The target is a tetratricopeptide repeat-containing protein from the Terrabacteria group.

Target sequence: MACRTAWIHDALGLESEAVPYYERALANPGLSAQDRRGSLLGLGSTYRVLGRYGQGVETLRRGVEEFPDDGAMRTFLAMALFNTGEHDEAMRLLLELTAATSQDPYVQQYRRAIEHYAKDLHETV

Starting minibinder sequence: GRRITLAELLRIAADPMRLARFALENFDAFERFIAERQERSGVPGFPFGKPPTESDLELFAEILNQ

Backbone model:
Amino acid sequence: MACRTAWIHDALGLESEAVPYYERALANPGLSAQDRRGSLLGLGSTYRVLGRYGQGVETLRRGVEEFPDDGAMRTFLAMALFNTGEHDEAMRLLLELTAATSQDPYVQQYRRAIEHYAKDLHETV
Amino acid sequence: GRRITLAELLRIAADPMRLARFALENFDAFERFIAERQERSGVPGFPFGKPPTESDLELFAEILNQ
Repeated sequence: MACRTAWIHDALGLESEAVPYYERALANPGLSAQDRRGSLLGLGSTYRVLGRYGQGVETLRRGVEEFPDDGAMRTFLAMALFNTGEHDEAMRLLLELTAATSQDPYVQQYRRAIEHYAKDLHETV
Repeated sequence: GRRITLAELLRIAADPMRLARFALENFDAFERFIAERQERSGVPGFPFGKPPTESDLELFAEILNQ
């Protein structure tokens, strides 16, 4: 109930009103894994849209920790990290995700190089 | 059964909290409405949802009456 209510408020443009419903959903130990994943993504994205970037990062990091195979969670975390000025980490997450998941054979030809430079984009020789 | 008119839905939508409760009570129709709004106008349910216009409420009423 709280998870659906949160989503309804987001869908209607009532983002501030959605926040407490997401928080109530996440406080429920009986929340299904699928609904928990959706609520972490939803709350993190909602915080970000409201300009509450630090709370967005905190929420989305928890989402990445609990759902490490969820590429959307990493993508939204990277966007929130961009908003906090943590551009190196944001780029690292997206480059790692690209290397891991891209179906472009030219990207895969350079997968190891992408993974190497993602760790420190400032590296020079 | 029961059908809803646009006038009734407009009265509900005049109060955003009442509209949210109504959407919860009619969740399957609301979900279809949001998907169709996104297809027609590009306004998503997430993360950039918007208050429904009167045209949106006409669409929602049509879906509710299906």

All structures and effects on binding here are computed predictions, not measurements.

## Step 1: F46D/K50L

The pair under evaluation is F46D/K50L, and the result is a looser predicted binder than the baseline, here the starting design. In the binder's loop, Phe46 rests against target Leu41 and Gly42, whereas Asp46 finds no lasting partner, probably because a small charged group suits this nonpolar patch poorly. Binder Leu50 also loses the backbone hydrogen bond that Lys50 makes with target Ala11. Neither mutation is kept.

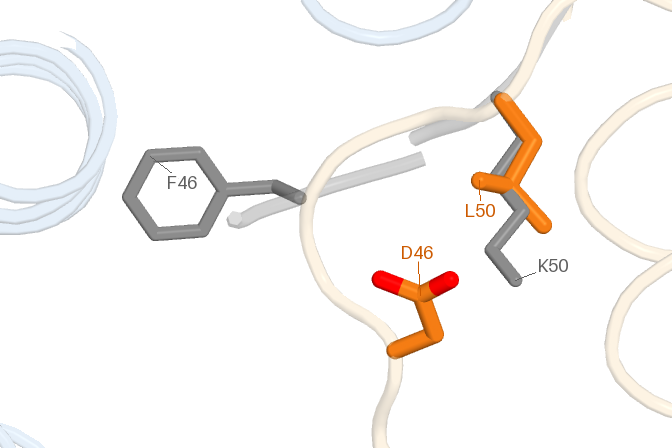
F46D/K50L, with the old binder laid onto the new pose, old side chains gray and new ones orange; target residues, blue in close-ups, are too distant to appear. In every panel, a dashed line is a polar contact in that particular model; some don't hold up in repeat predictions, and the text doesn't count them.

## Step 2: A20L/F27I/I34E

The prediction is that A20L/F27I/I34E weakens binding greatly. In the baseline, Ala20 on binder helix 2 meets target His9, while Phe27 and Ile34 on helix 3 together cover target Arg4, Trp7, Ile8 and Ala11. The variant cannot be placed reliably on the target. Crowding at position 20, a lost ring and a charge against nonpolar groups are all possible causes. The baseline stays.

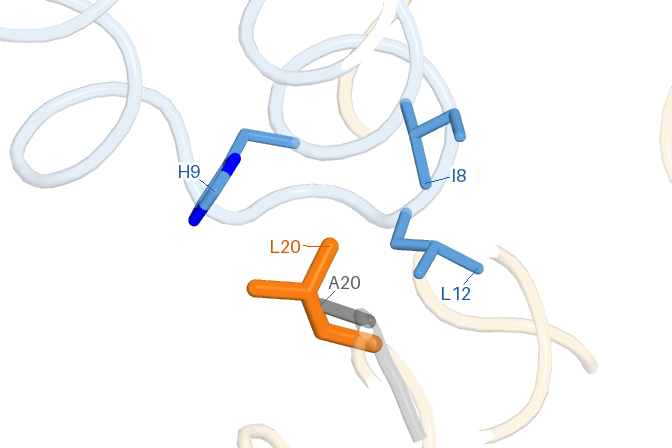
A20L with target Ile8, His9 and Leu12.

## Step 3: F27Y/R37E/K50R

The modelled effect of F27Y/R37E/K50R is reduced target engagement. Binder Tyr27 keeps the phenylalanine's contacts, but Glu37 on helix 3 cannot replace the hydrogen bond that Arg37 donates to the backbone of target Ala11. Binder Arg50 loses its backbone bond to the same residue despite retaining a positive charge. Poorer anchoring at Ala11 is a plausible explanation, and the set is dropped.

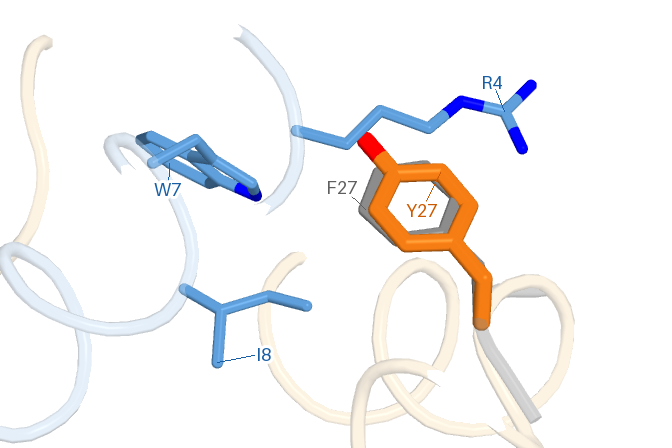
F27Y with target Arg4, Trp7 and Ile8.

## Step 4: E39A/G45S

The binder with E39A/G45S is expected to bind about as avidly as the baseline. Position 39 on binder helix 3 has no regular contact in either form. In the loop, Gly45 makes a backbone hydrogen bond with target Ala11, while Ser45 only grazes target Asp10 and Ala11, so this particular bond seems dispensable. The baseline is unchanged.

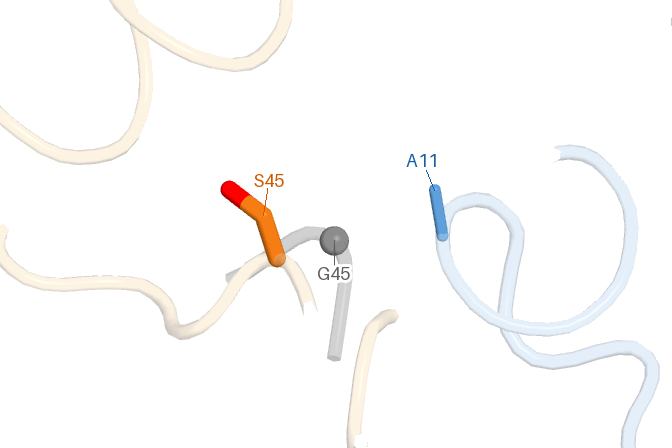
G45S beside target Ala11.

## Step 5: A20E/F46M

Predicted affinity after A20E/F46M stands far below that of the baseline. Binder Ala20, against target His9, becomes long and charged, and Phe46 gives up the ring that covers target Leu41 and Gly42. No dependable bound arrangement emerges, so the contacts cannot show which change matters more. Both are discarded.

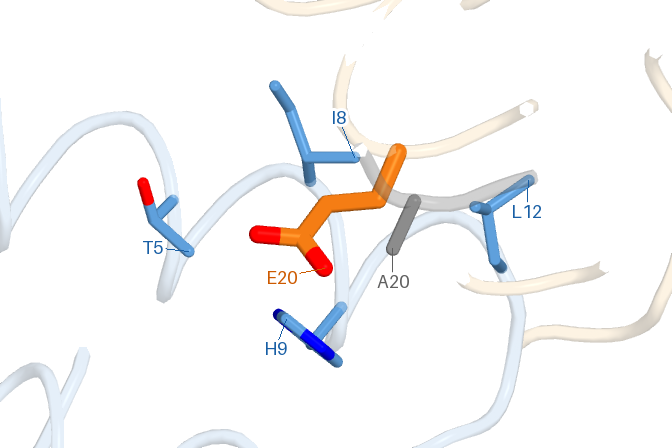
A20E with target Thr5, Ile8, His9 and Leu12.

## Step 6: M17E/L19F

This step evaluates M17E/L19F, and the result is a tighter predicted binder than the baseline. On binder helix 2, Met17 has no consistent partner, but Glu17 hydrogen bonds to target His9. Binder Phe19 lies against target Leu12, as Leu19 does. The gain could come from pairing a carboxylate with the histidine, from the broader nonpolar face at position 19, or from both. This design becomes the baseline.

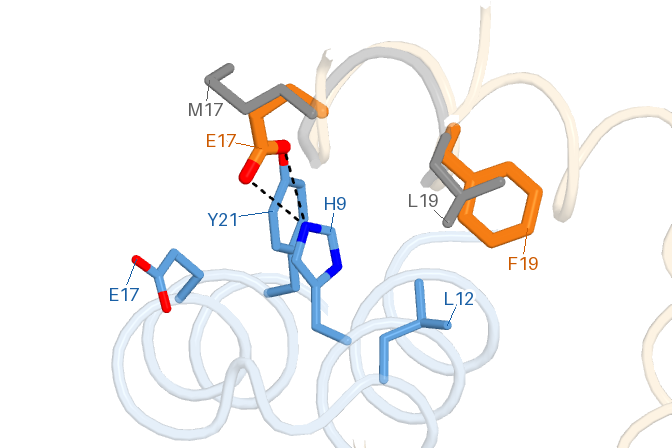
M17E/L19F with target His9, Leu12, Glu17 and Tyr21.

## Step 7: E17L/F27Y

The expectation is that E17L/F27Y weakens binding sharply. Binder Leu17 has no polar group to bond with target His9 and merely brushes it. Binder Tyr27 again holds on to target Arg4, Trp7 and Ile8. This points toward the lost hydrogen bond, although the tyrosine is not tested alone and may carry its own cost. Glu17 and Phe27 stay in the binder.

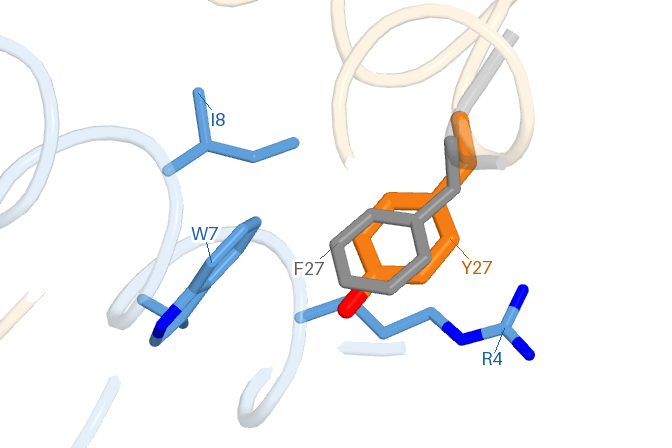
F27Y beside target Arg4, Trp7 and Ile8.

## Step 8: F30M/F46M

With F30M/F46M, computed target engagement is reduced relative to the baseline. Phe30 on binder helix 3 spans target Trp7, Ile8, Ala11 and Leu12, and Met30 lets go of Ala11. Binder Phe46 now reaches target Trp7, Leu41 and Gly42, of which Met46 retains only Trp7. Methionine is also hydrophobic, so the flat, rigid shape of the rings may be what counts. The pair is not carried forward.

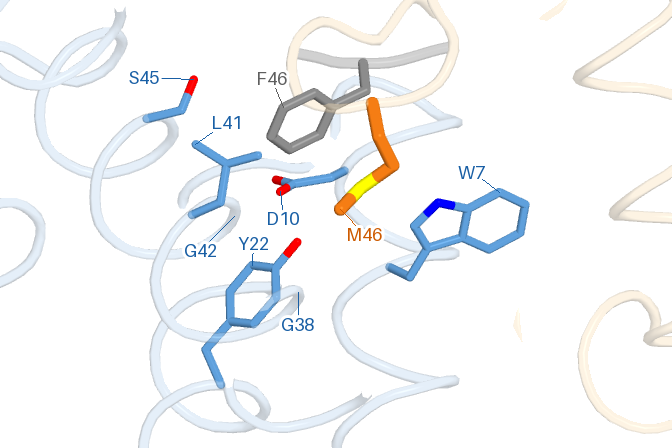
F46M with target Trp7, Asp10, Tyr22, Gly38, Leu41, Gly42 and Ser45.

## Step 9: F48N/P52L

The binder with F48N/P52L is predicted to bind more avidly than the baseline. In its loop, Phe48 touches only target Val49. Asn48 keeps that contact and hydrogen bonds to target Asp10, Ser45 and Thr46, with its backbone also bonding to Asp10. An amide seems to suit this polar patch better than a ring. Binder Leu52 takes over the proline's contact with target Leu12 and may contribute too, while binder Pro47 newly meets target Leu41. Both mutations join the baseline.

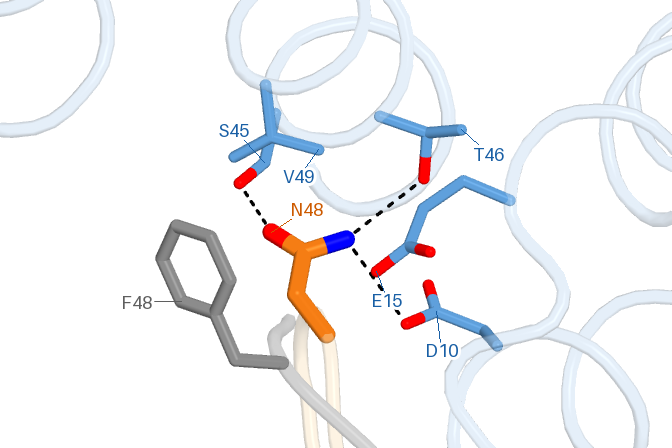
F48N with target Asp10, Glu15, Ser45, Thr46 and Val49.

## Step 10: K50A/S55A

Modelled affinity after K50A/S55A stands roughly level with that of the baseline. Binder Ala50 preserves the backbone hydrogen bond with target Ala11, suggesting that the lysine side chain adds little. Position 55 on helix 4 stays out of the interface, and binder Phe46 loses a contact with target Asp10 at no evident cost. The baseline is retained.

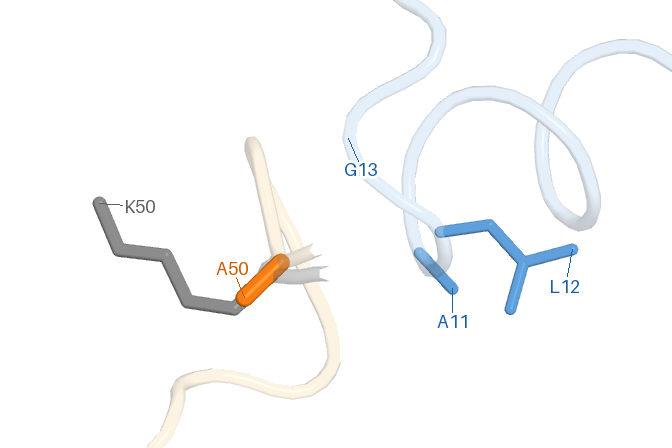
K50A with target Ala11, Leu12 and Gly13.

## Step 11: E17D/F19R/G49A

Under evaluation is E17D/F19R/G49A, which gives a much looser predicted binder than the baseline. Binder Asp17 loses target His9, presumably because it is too short. Binder Arg19 leaves target Leu12 for Leu14 and a salt bridge with the target's own Glu17. In the loop, Ala49 keeps the glycine's backbone bond to target Asp10 and adds contact with Ala11. Elsewhere, binder Arg37 loses its bond to target Ala11, and Phe46 and Pro47 come away from target Leu41. The salt bridge apparently cannot offset these losses, and the set is rejected.

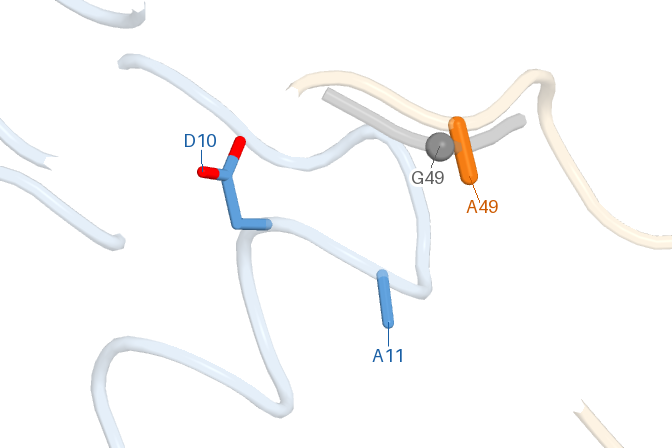
G49A with target Asp10 and Ala11.

## Step 12: Q38A/S41T/G45P

The prediction is that Q38A/S41T/G45P strengthens binding. Positions 38 and 41 on binder helix 3 make no sustained contact before or after. Binder Gly45 by now only skims target Ala11, whereas the backbone of Pro45 hydrogen bonds to target Trp7. Proline may stiffen the loop in a useful shape, and alanine may steady the helix, but their shares cannot be separated. All three enter the baseline.

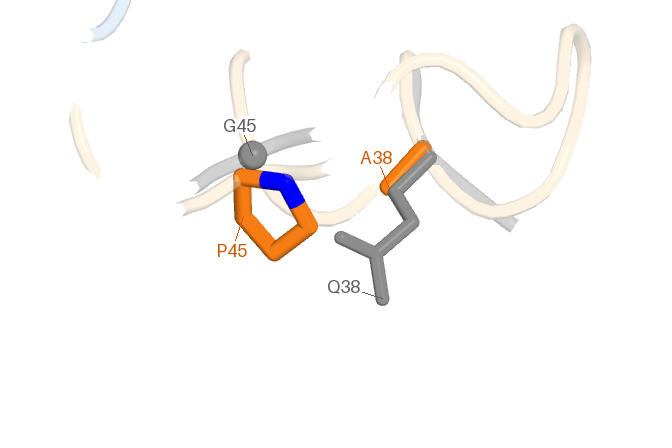
G45P and Q38A, with no target residue near enough to be drawn.

## Step 13: F27E/F46E/N48P

The computed effect of F27E/F46E/N48P is greatly reduced target engagement. Charges replace the binder rings that flank target Trp7, and proline removes the Asn48 amide that bonds to target Ser45 and Thr46. The variant has no trustworthy placement, so the loss of nonpolar and polar anchors together is only an inferred cause. The baseline stands.

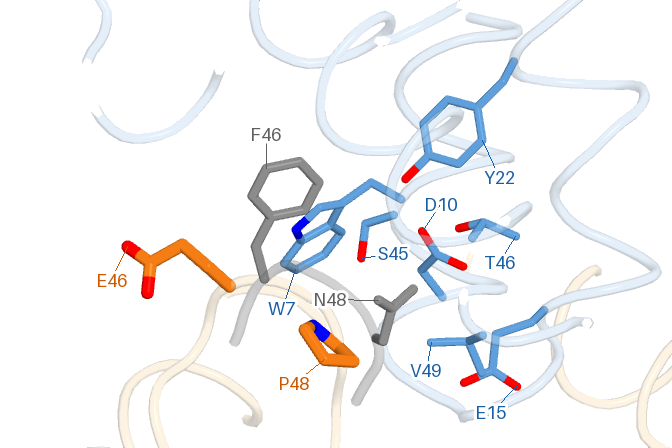
N48P and F46E with target Trp7, Asp10, Glu15, Tyr22, Ser45, Thr46 and Val49.

## Step 14: A20I/I34M/P51I

The binder with A20I/I34M/P51I is expected to bind far less avidly than the baseline. Its Ile20 reaches target Ile8 and Leu12 as well as His9, Met34 keeps target Trp7 and Ala11, and Ile51 in the loop gives up only faint contacts. However, binder Glu17 loses target His9, and Arg37 loses its bond to target Ala11. Extra bulk at position 20 may push the helices out of position. None of the mutations is kept.

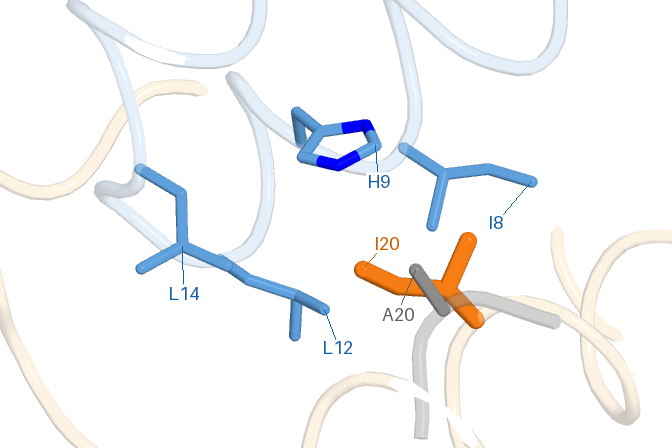
A20I with target Ile8, His9, Leu12 and Leu14.

## Step 15: A23G/F46W/N48L

Predicted affinity after A23G/F46W/N48L falls far below that of the baseline. Gly23 on binder helix 2 lacks the methyl group that meets target Ile8, and Leu48 keeps target Val49 but none of the asparagine's hydrogen bonds. Binder Trp46 extends to target Ser45 and Phe76 and bonds to Asp10. Yet binder Ala20, Pro47 and Lys50 lose their respective contacts with target His9, Leu41 and Ala11. The larger ring may displace its neighbors or simply fail to compensate. The baseline stays.

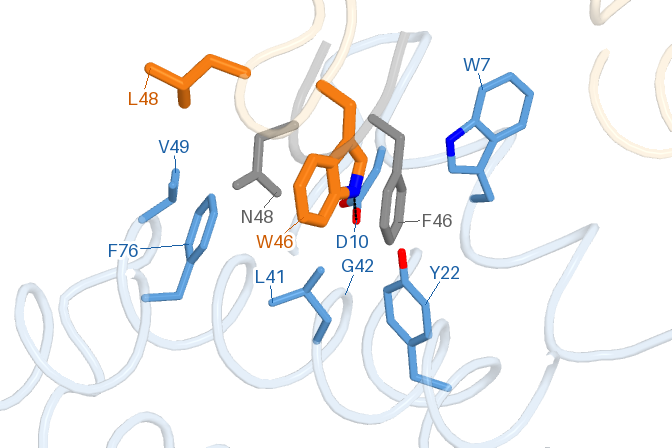
F46W/N48L with target Trp7, Asp10, Tyr22, Leu41, Gly42, Val49 and Phe76.

## Step 16: F27T/E31V

Here F27T/E31V is evaluated, and the result is a looser predicted binder than the baseline. Binder Phe27 covers target Arg4, Trp7 and Ile8, but the small Thr27 scarcely reaches Arg4. Position 31 on helix 3 touches target Trp7 as either residue, which makes the missing ring the likelier cause. The pair is dropped.

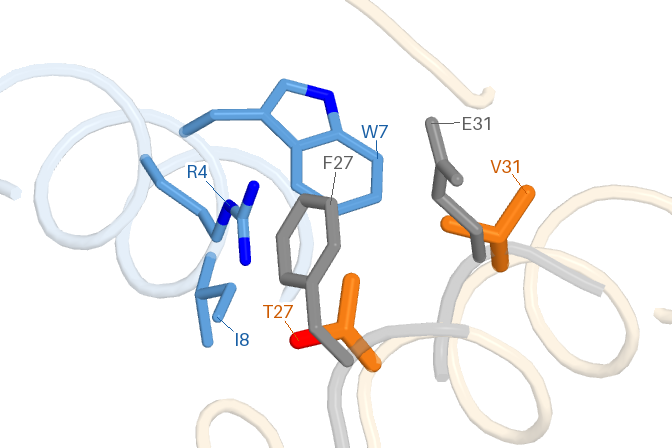
F27T/E31V with target Arg4, Trp7 and Ile8.

## The final design

The best design carries M17E/L19F/Q38A/S41T/G45P/F48N/P52L, from steps 6, 9 and 12. It is predicted to bind far better than the start, and its interface is modelled with confidence.

Final sequence: GRRITLAELLRIAADPERFARFALENFDAFERFIAERAERTGVPPFPNGKPLTESDLELFAEILNQ

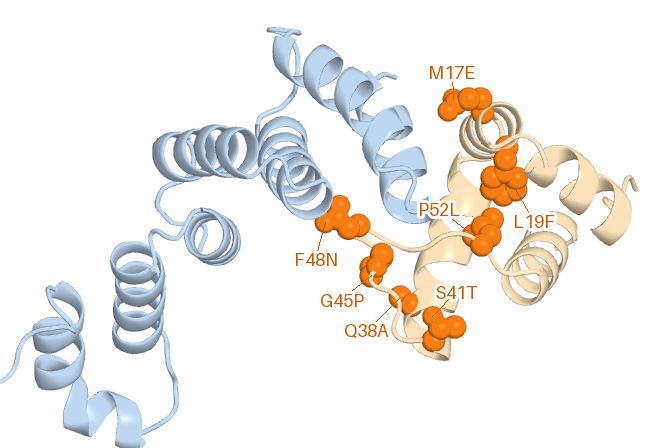
The final complex, with the target pale blue, the binder pale orange and side chains that differ from the start as orange spheres.

## What the target wants

The predictions favor a nonpolar cover over target Trp7, Ile8, Ala11 and Leu12. Binder Phe27 and Phe30 form its center, surrounded by Phe19, Leu24, Ile34 and Leu52, with small alanines at 20 and 23. In the loop, phenylalanine is the preferred residue at 46, bridging target Trp7 and the patch around Leu41 and Gly42.

Around this core, they favor well-placed hydrogen bonds: a glutamate at binder position 17 long enough to reach target His9, Arg37 to the backbone of target Ala11, and Asn48 to target Ser45 and Thr46. The backbone of binder Pro45, Asn48, Gly49 and Lys50 ties the loop to target Trp7, Asp10 and Ala11.

Designs fare worse in the predictions when they enlarge binder position 20, remove the rings at 27, 30 or 46, or give up the hydrogen-bonding side chains at 17, 37 or 48. Added contacts at one site are no sign of improvement if established ones vanish elsewhere. Because every step combines mutations, each of these preferences remains an inference.